# Side-chain swaps in a nanobody against a bacterial glycoside hydrolase

Target, a glycoside hydrolase or one domain of it: MATANTGKKRVIFFLKANPGDEVCVAGTFNNWDATACRLEDSDDTGNFKRSMFLPQGRHEYKFVVNGVWCMDTGCAEWTSNGMGTLNSVLNV

Starting nanobody: QVQLVESGGGSVQAGGSLRLSCAASGVTISFFLMGWFRQAPGKQREFVAAISEDGSRTYYADSVKGRFTITRDNAKNTMYLQMDSLKPEDTAVYYCNAEPVRSRGVNGPYWGQGTQVTVSS

Backbone model:
Amino acid sequence: MATANTGKKRVIFFLKANPGDEVCVAGTFNNWDATACRLEDSDDTGNFKRSMFLPQGRHEYKFVVNGVWCMDTGCAEWTSNGMGTLNSVLNV
Amino acid sequence: QVQLVESGGGSVQAGGSLRLSCAASGVTISFFLMGWFRQAPGKQREFVAAISEDGSRTYYADSVKGRFTITRDNAKNTMYLQMDSLKPEDTAVYYCNAEPVRSRGVNGPYWGQGTQVTVSS
């Protein structure tokens, strides 16, 4: 018997930006919703973080900073997104 | 007004070399992941190479690895693509691309108008 055990794993999104910025993460996991997954800068130092549970597998994403879509160049893998730009890749 | 202007394209025999430049104005490239894409007639635009905002990471399409080298000079606000061991299949219009890595009052992504590279057998 093979029962798929696709437990979610905790991942942490991190972005160094400026205090006061509005930072979200969008990707395959939230249907590229630019506002749904906000990162927090809890001590106002520009260190934005968000912990999420994601299914195992390959996810593509970008950050949205003050409404501007940005690449996460600190991720392990970059990929072409078929629209002439790049996405960041997270393997969970 | 943001402009990315490619230069250095031209015609060369297979096995030859060319060096492309992308000069930016109206924006400082230090806030951007810079990249090169290319488009041959009748084909989709394809990724060639990218370089992180501080130059510490590079990423290449498999078809150009070992032959092409992307570099940047943030002080001159310019990115480069050294193309060696050129093949006829490298013939395309090459586009410079600037993709934001953080928001500092700039938008994006930005694209250049392209420079033609033609490689004869």

The site covered strands and loops of the target, mainly from Lys62 to Leu86, including hydrophobic Val68, Met71, Trp78 and Leu86. Numbering is sequential along each chain rather than by an antibody scheme.

All structures and binding effects here were computed, not measured. Each variant was made from and compared with the parent, the best design up to that point.

## Glycine in place of Pro100

Pro100, in the binder's CDR3, rested against target Val68 and shared a backbone hydrogen bond with Met71. For the glycine variant, the predicted strength of binding shrank sharply. No reliable binding pose emerged, perhaps because glycine removed both the packing surface and the rigidity that aligned the backbone.

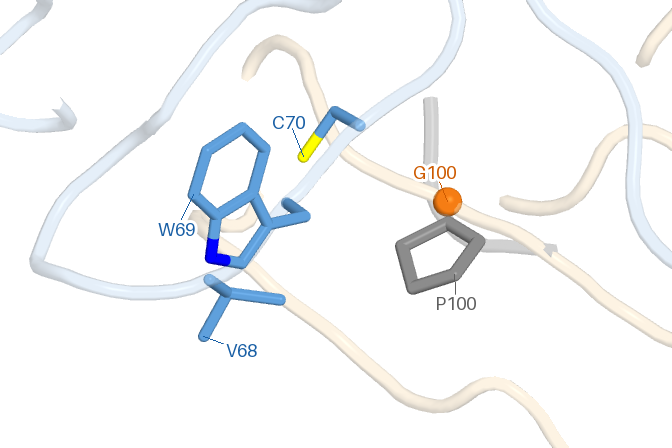
Glycine (orange) in place of Pro100 (gray), laid onto the parent's pose, with target Val68, Trp69 and Cys70 (blue). Only one of the repeated predictions is pictured each time, with dashes for its possible hydrogen bonds; a bond that most other predictions lack is treated as absent in the text.

## Arginine in place of Leu33, glutamine in place of Ser103

Leu33 in CDR1 touched target Met71, Thr73, Trp78 and Leu86, while Ser103 in CDR3 had no steady partner. When these swaps were introduced, the modelled complex was much weaker. Its geometry was uncertain. A charge in that largely hydrophobic patch was the likelier cause, though neither swap was tested alone.

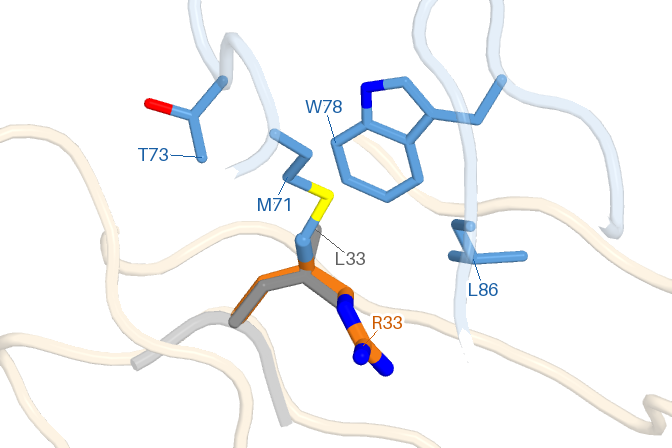
Arginine in place of Leu33, with target Met71, Thr73, Trp78 and Leu86.

## Glycine in place of Leu33, lysine in place of Ser103

The same well-packed leucine and unengaged serine were swapped again. Scored against the target, this variant showed a large loss in predicted affinity and could not be placed confidently. Glycine probably left a cavity, although lysine may have contributed.

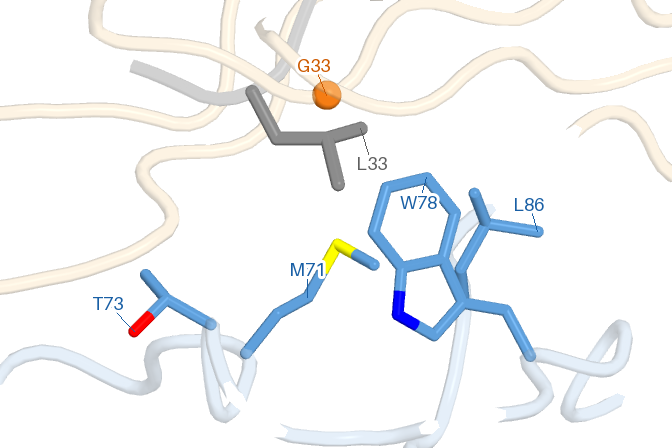
Glycine in place of Leu33, with target Met71, Thr73, Trp78 and Leu86.

## Tyrosine in place of Ser103

Ser103, without a lasting target contact, was now changed alone. The swap stabilized the modelled complex, and the variant became the parent. Tyrosine lay against target Val65, Asn66 and Val68, its ring presumably covering surface that serine could not reach.

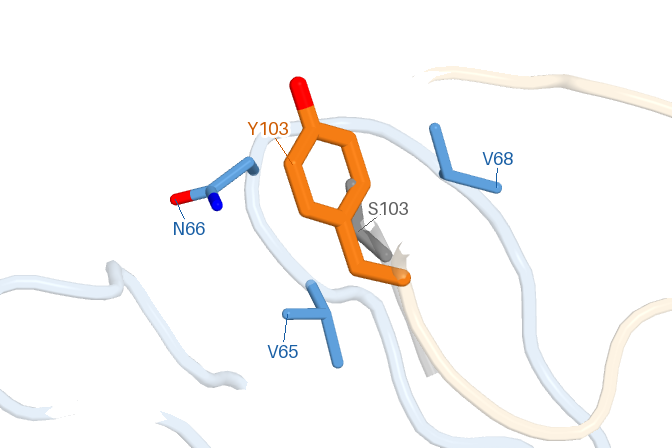
Tyrosine in place of Ser103, with target Val65, Asn66 and Val68.

## Methionine in place of Tyr59, phenylalanine in place of Pro100

Tyr59 in CDR2 leaned on target Trp78 and hydrogen-bonded to its backbone; Pro100 met target Val68 and Met71. For this variant, computed binding strength fell steeply, with no dependable pose. Methionine lacks tyrosine's hydroxyl, and phenylalanine adds bulk without proline's restraint, so either could have been responsible.

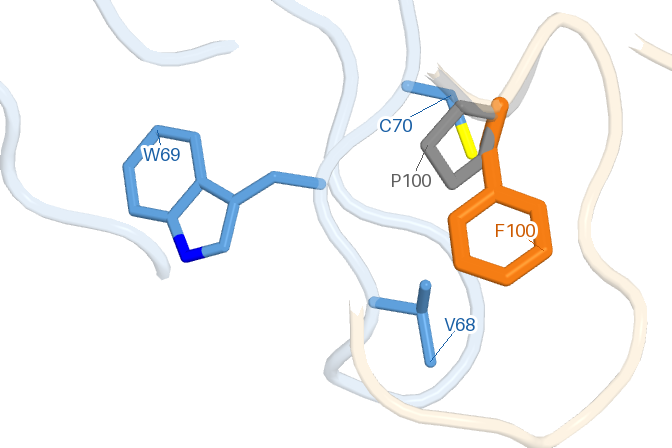
Phenylalanine in place of Pro100, with target Val68, Trp69 and Cys70.

## Histidine in place of both Leu33 and Pro109

Leu33 occupied the patch around target Met71 and Trp78, and Pro109 in CDR3 touched target Thr85. With both histidines introduced, the predicted complex was far weaker. Its contacts could not be assigned. A polar ring may have suited leucine's hydrophobic surroundings poorly, but the two effects were not separated.

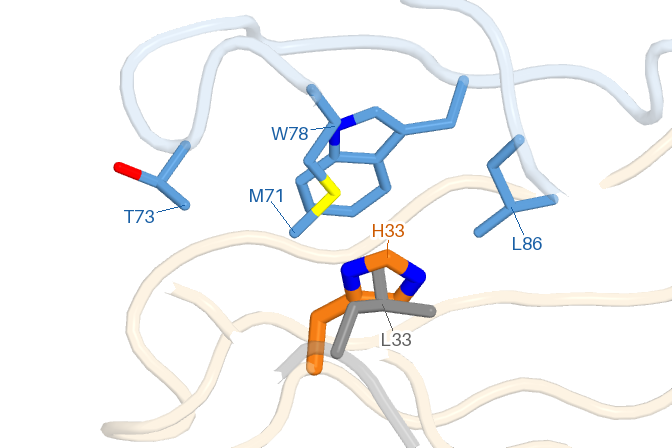
Histidine in place of Leu33, with target Met71, Thr73, Trp78 and Leu86.

## Valine in place of Ala50, asparagine in place of Glu53

In CDR2, Ala50 touched target Trp78, and Glu53 hydrogen-bonded to target Thr73. Scored against the target, the variant lost much predicted affinity and had no convincing pose. Valine may have crowded the tryptophan, or the shorter asparagine may have missed the threonine.

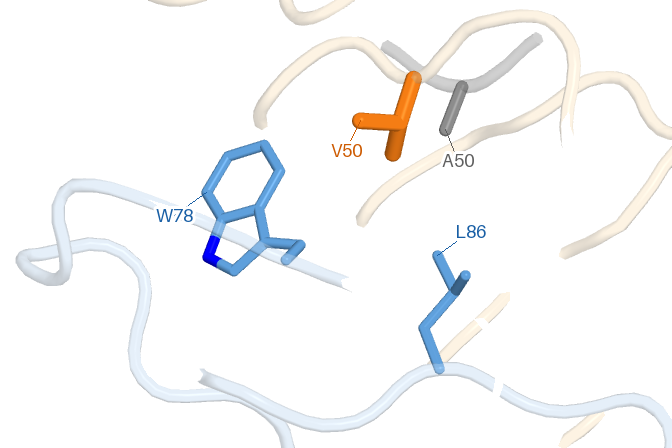
Valine in place of Ala50, with target Trp78 and Leu86.

## Glutamine in place of Glu99, alanine in place of Tyr103

Glu99 in CDR3 formed a salt bridge with target Lys62, touched Thr85 and hydrogen-bonded to the Leu86 backbone. Tyr103 covered target Val65, Asn66 and Val68. Together the swaps stabilized the computed complex, and both were carried forward.

Gln99 lost the salt bridge but kept the backbone bond and nestled against target Met71, Thr85 and Leu86. Ala103 still touched both valines, while binder Asn107 gained contact with target Val68 and a hydrogen bond to the Trp69 backbone. A neutral amide may have been easier to bury than a carboxylate, though neither swap could be credited alone.

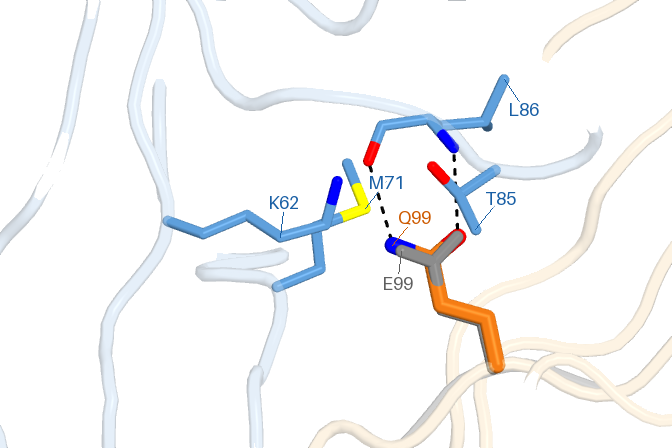
Glutamine in place of Glu99, with target Lys62, Met71, Thr85 and Leu86.

## Serine in place of Val101, aspartate in place of Asn107

In CDR3, Val101 grazed target Cys70, Met71 and Thr73. Asn107 touched target Val68 and hydrogen-bonded to the Gly67 and Trp69 backbone. For this variant, predicted binding strength dropped greatly. Ser101 remained peripheral, Asp107 lost the hydrogen bonds, and binder Gln99 and Ala103 slipped from target Met71 and Val68, respectively. Aspartate's inability to donate a side-chain hydrogen bond may have contributed.

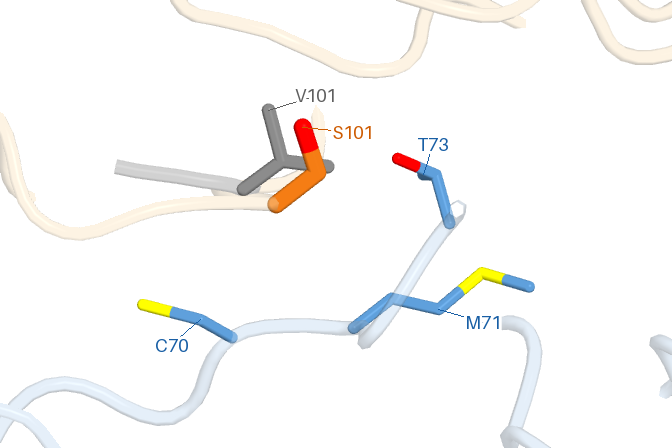
Serine in place of Val101, with target Cys70, Met71 and Thr73.

## Serine in place of Arg57, glutamate in place of Gln99

Arg57 in CDR2 lay against target Trp78 and hydrogen-bonded to the backbone of Thr73, Cys75 and Ala76. Gln99 contacted target Met71, Thr85 and Leu86. When both were swapped, the modelled complex was much weaker and lacked a trustworthy pose. Earlier designs had accommodated Glu99, so losing arginine seemed the larger problem.

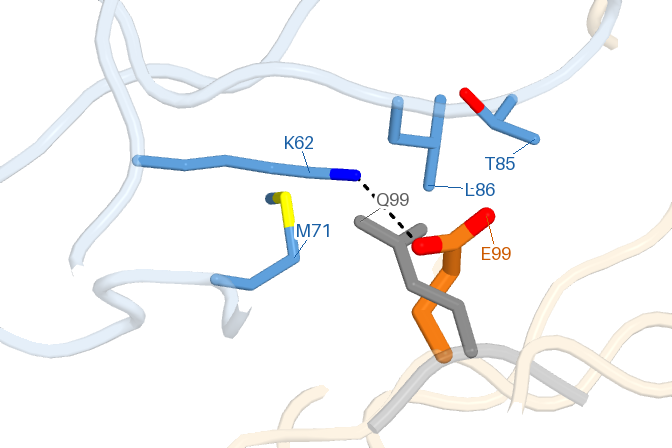
Glutamate in place of Gln99, with target Lys62, Met71, Thr85 and Leu86.

## Isoleucine in place of Ala50

In this parent, Ala50 only brushed target Trp78 and Leu86. The swap strongly destabilized the predicted complex, leaving no reliable arrangement. Like the earlier valine variant, it suggested too little room for a branched side chain.

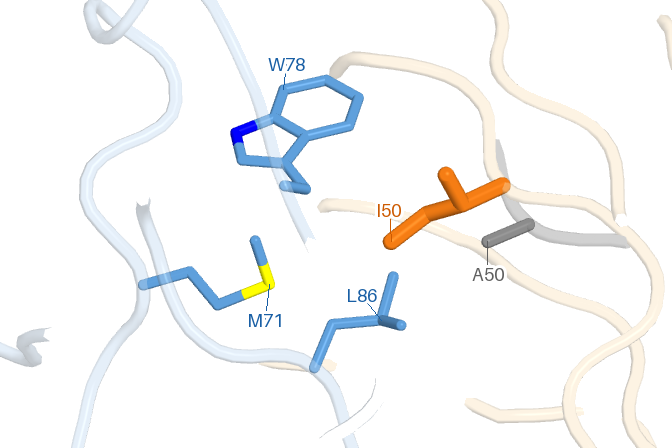
Isoleucine in place of Ala50, with target Met71, Trp78 and Leu86.

## Valine in place of Leu33, threonine in place of Asn107

Leu33 spanned target Met71, Thr73, Trp78 and Leu86, while Asn107 bonded to the target backbone at Gly67 and Trp69. Scoring this variant gave a large loss in expected affinity. Val33 reached only Met71, and Thr107 merely skimmed target Val68. These losses apparently outweighed gains elsewhere, including a hydrogen bond between binder Gln99 and target Lys62.

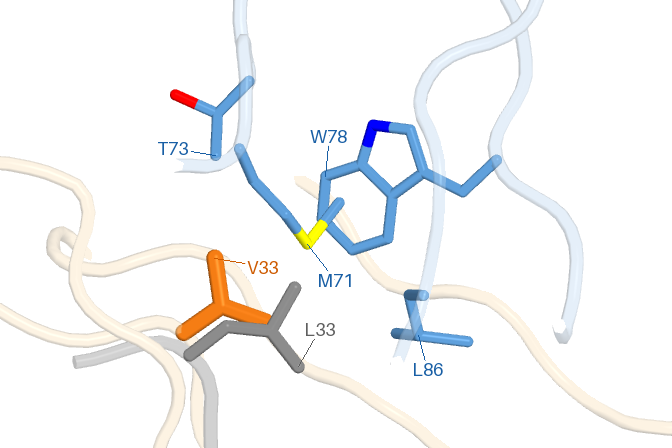
Valine in place of Leu33, with target Met71, Thr73, Trp78 and Leu86.

## Glutamate in place of Arg57

Arg57 held the target backbone at Thr73, Cys75 and Ala76 and flanked Trp78. For the glutamate variant, computed binding strength shrank severely, and no pose was dependable. Backbone carbonyls accept hydrogen bonds from arginine, so a carboxylate probably faced oxygens it could not pair with.

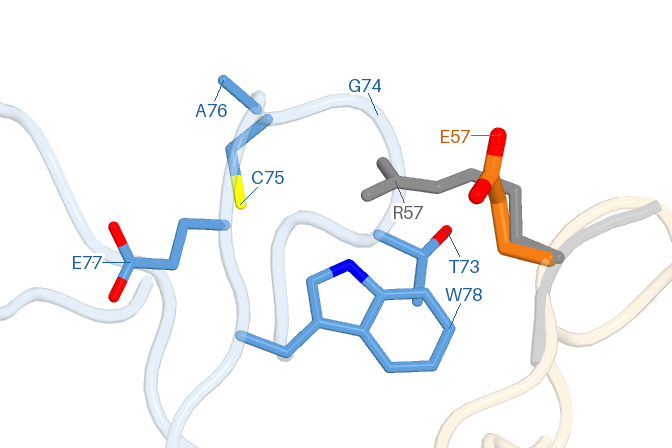
Glutamate in place of Arg57, laid onto the parent's pose, with target Thr73 through Trp78.

## Alanine in place of Ser52, tyrosine in place of Ala103

Ser52 in CDR2 touched target Thr73 and Trp78, and Ala103 touched target Val65 and Val68. When these swaps were introduced, the predicted complex was tighter, and the variant became the parent.

Ala52 kept the Trp78 contact and Tyr103 added target Asn66, although binder Asn107 lost its bond to target Trp69. Tyrosine's earlier gain over serine suggested that its broader coverage helped again, but alanine's share was unknown.

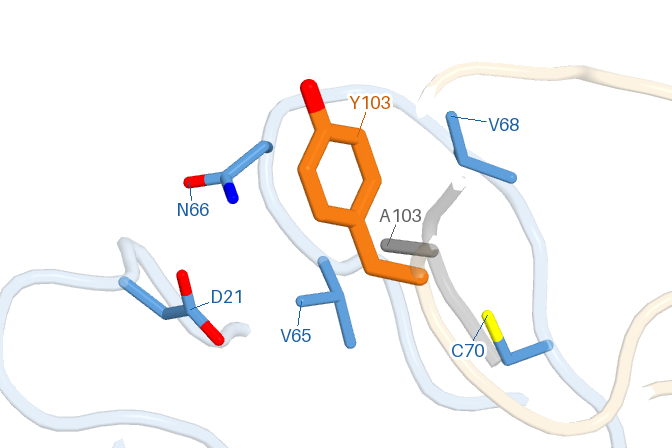
Tyrosine in place of Ala103, with target Asp21, Val65, Asn66, Val68 and Cys70.

## Asparagine in place of Pro109

Pro109 rested on target Thr85. The swap destabilized the modelled complex. Asn109 hydrogen-bonded to the backbone of target Gly84, but binder Asn97 lost its own bond there. The variant seemingly traded one hydrogen bond for another while giving up proline's packing.

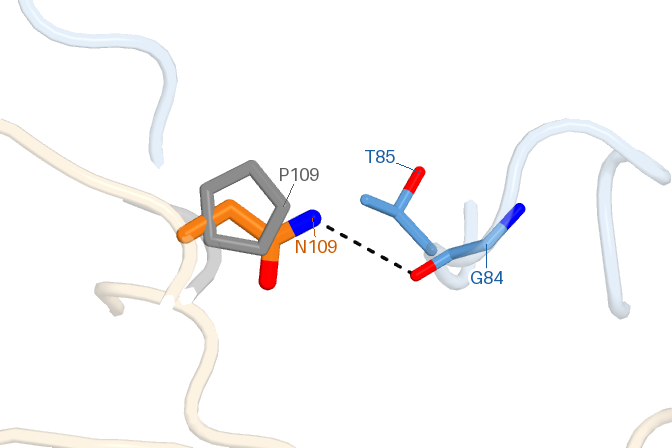
Asparagine in place of Pro109, with target Gly84 and Thr85.

## Aspartate in place of Tyr103

Tyr103 lay across target Val65, Asn66 and Val68. Scored against the target, the variant showed a steep loss in predicted affinity. Yet Asp103 touched both valines and hydrogen-bonded to Asn66, and binder Arg102 gained a bond to the backbone of target Lys16. Contacts alone did not explain the loss; placing a charge against the valines may have been costly.

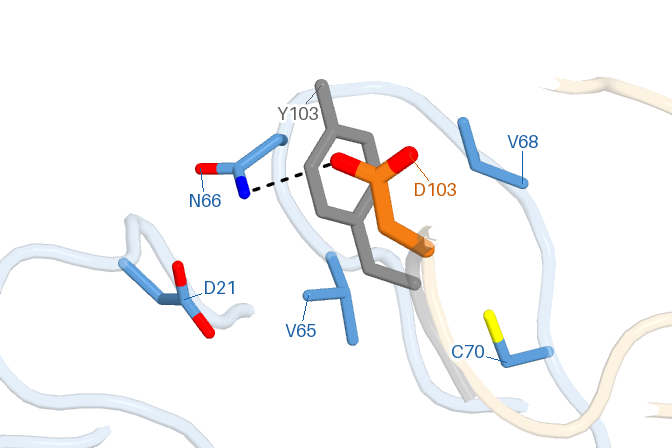
Aspartate in place of Tyr103, with target Asp21, Val65, Asn66, Val68 and Cys70.

## Aspartate in place of Glu53, glycine in place of Thr58

Glu53 touched and hydrogen-bonded to target Thr73, while Thr58, also in CDR2, grazed target Trp78. For this variant, expected binding strength fell sharply. Asp53 scarcely reached Thr73, Gly58 had no steady partner, and binder Arg57 lost its Thr73 bond, though binder Val101 gained contact there. Shorter reach, a looser CDR2 or both could have been responsible.

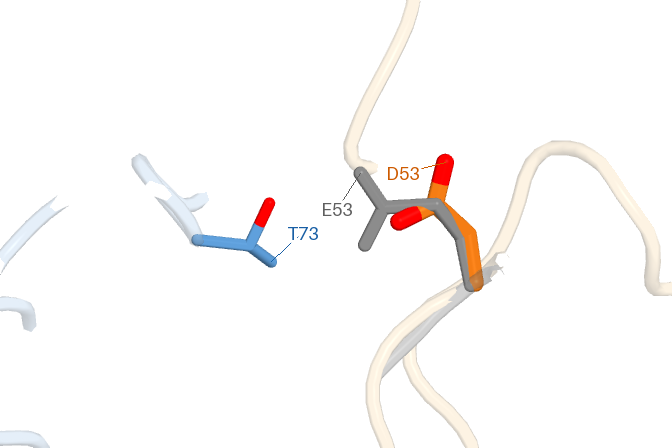
Aspartate in place of Glu53, with target Thr73.

## Alanine, glutamine and tyrosine in place of Ser52, Glu99 and Ser103

The best design overall carried these three swaps: QVQLVESGGGSVQAGGSLRLSCAASGVTISFFLMGWFRQAPGKQREFVAAIAEDGSRTYYADSVKGRFTITRDNAKNTMYLQMDSLKPEDTAVYYCNAQPVRYRGVNGPYWGQGTQVTVSS

Its predicted binding was far better than that of the starting nanobody, and its interface was modelled with moderate confidence.

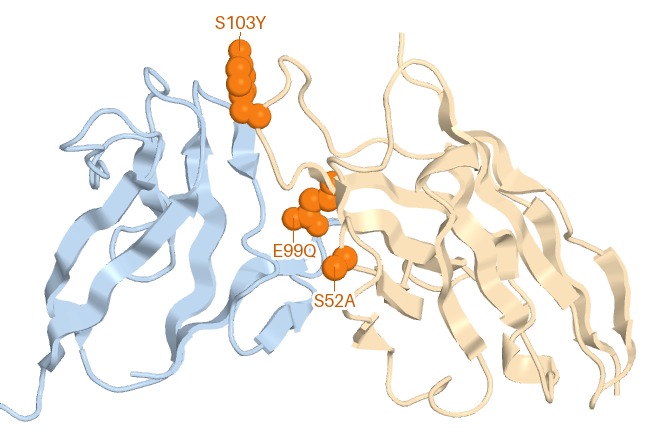
The final complex, with the target pale blue, the binder pale orange and side chains differing from the start as orange spheres.

## What this target wanted from a binder

The predictions favored leucine at binder position 33 against target Met71 and Trp78, with small alanines at 50 and 52 and Tyr59 beside the tryptophan. Around this core, binder Arg57, Tyr59, Asn97, Gln99 and Pro100 hydrogen-bonded to the target backbone, and Glu53 reached target Thr73. Elsewhere in CDR3, the models preferred tyrosine at 103 over the target's valines, Asn107 nearby and proline at 109. The preferences at 33, 52, 53, 59, 99 and 107 rested only on paired swaps, and Asn97 was never varied.

The predictions most directly disfavored bulk at 50, acidic residues at 57 or 103, glycine at 100 and asparagine at 109. A new hydrogen bond was not enough to improve modelled binding when it came at the expense of a well-fitting hydrophobic side chain.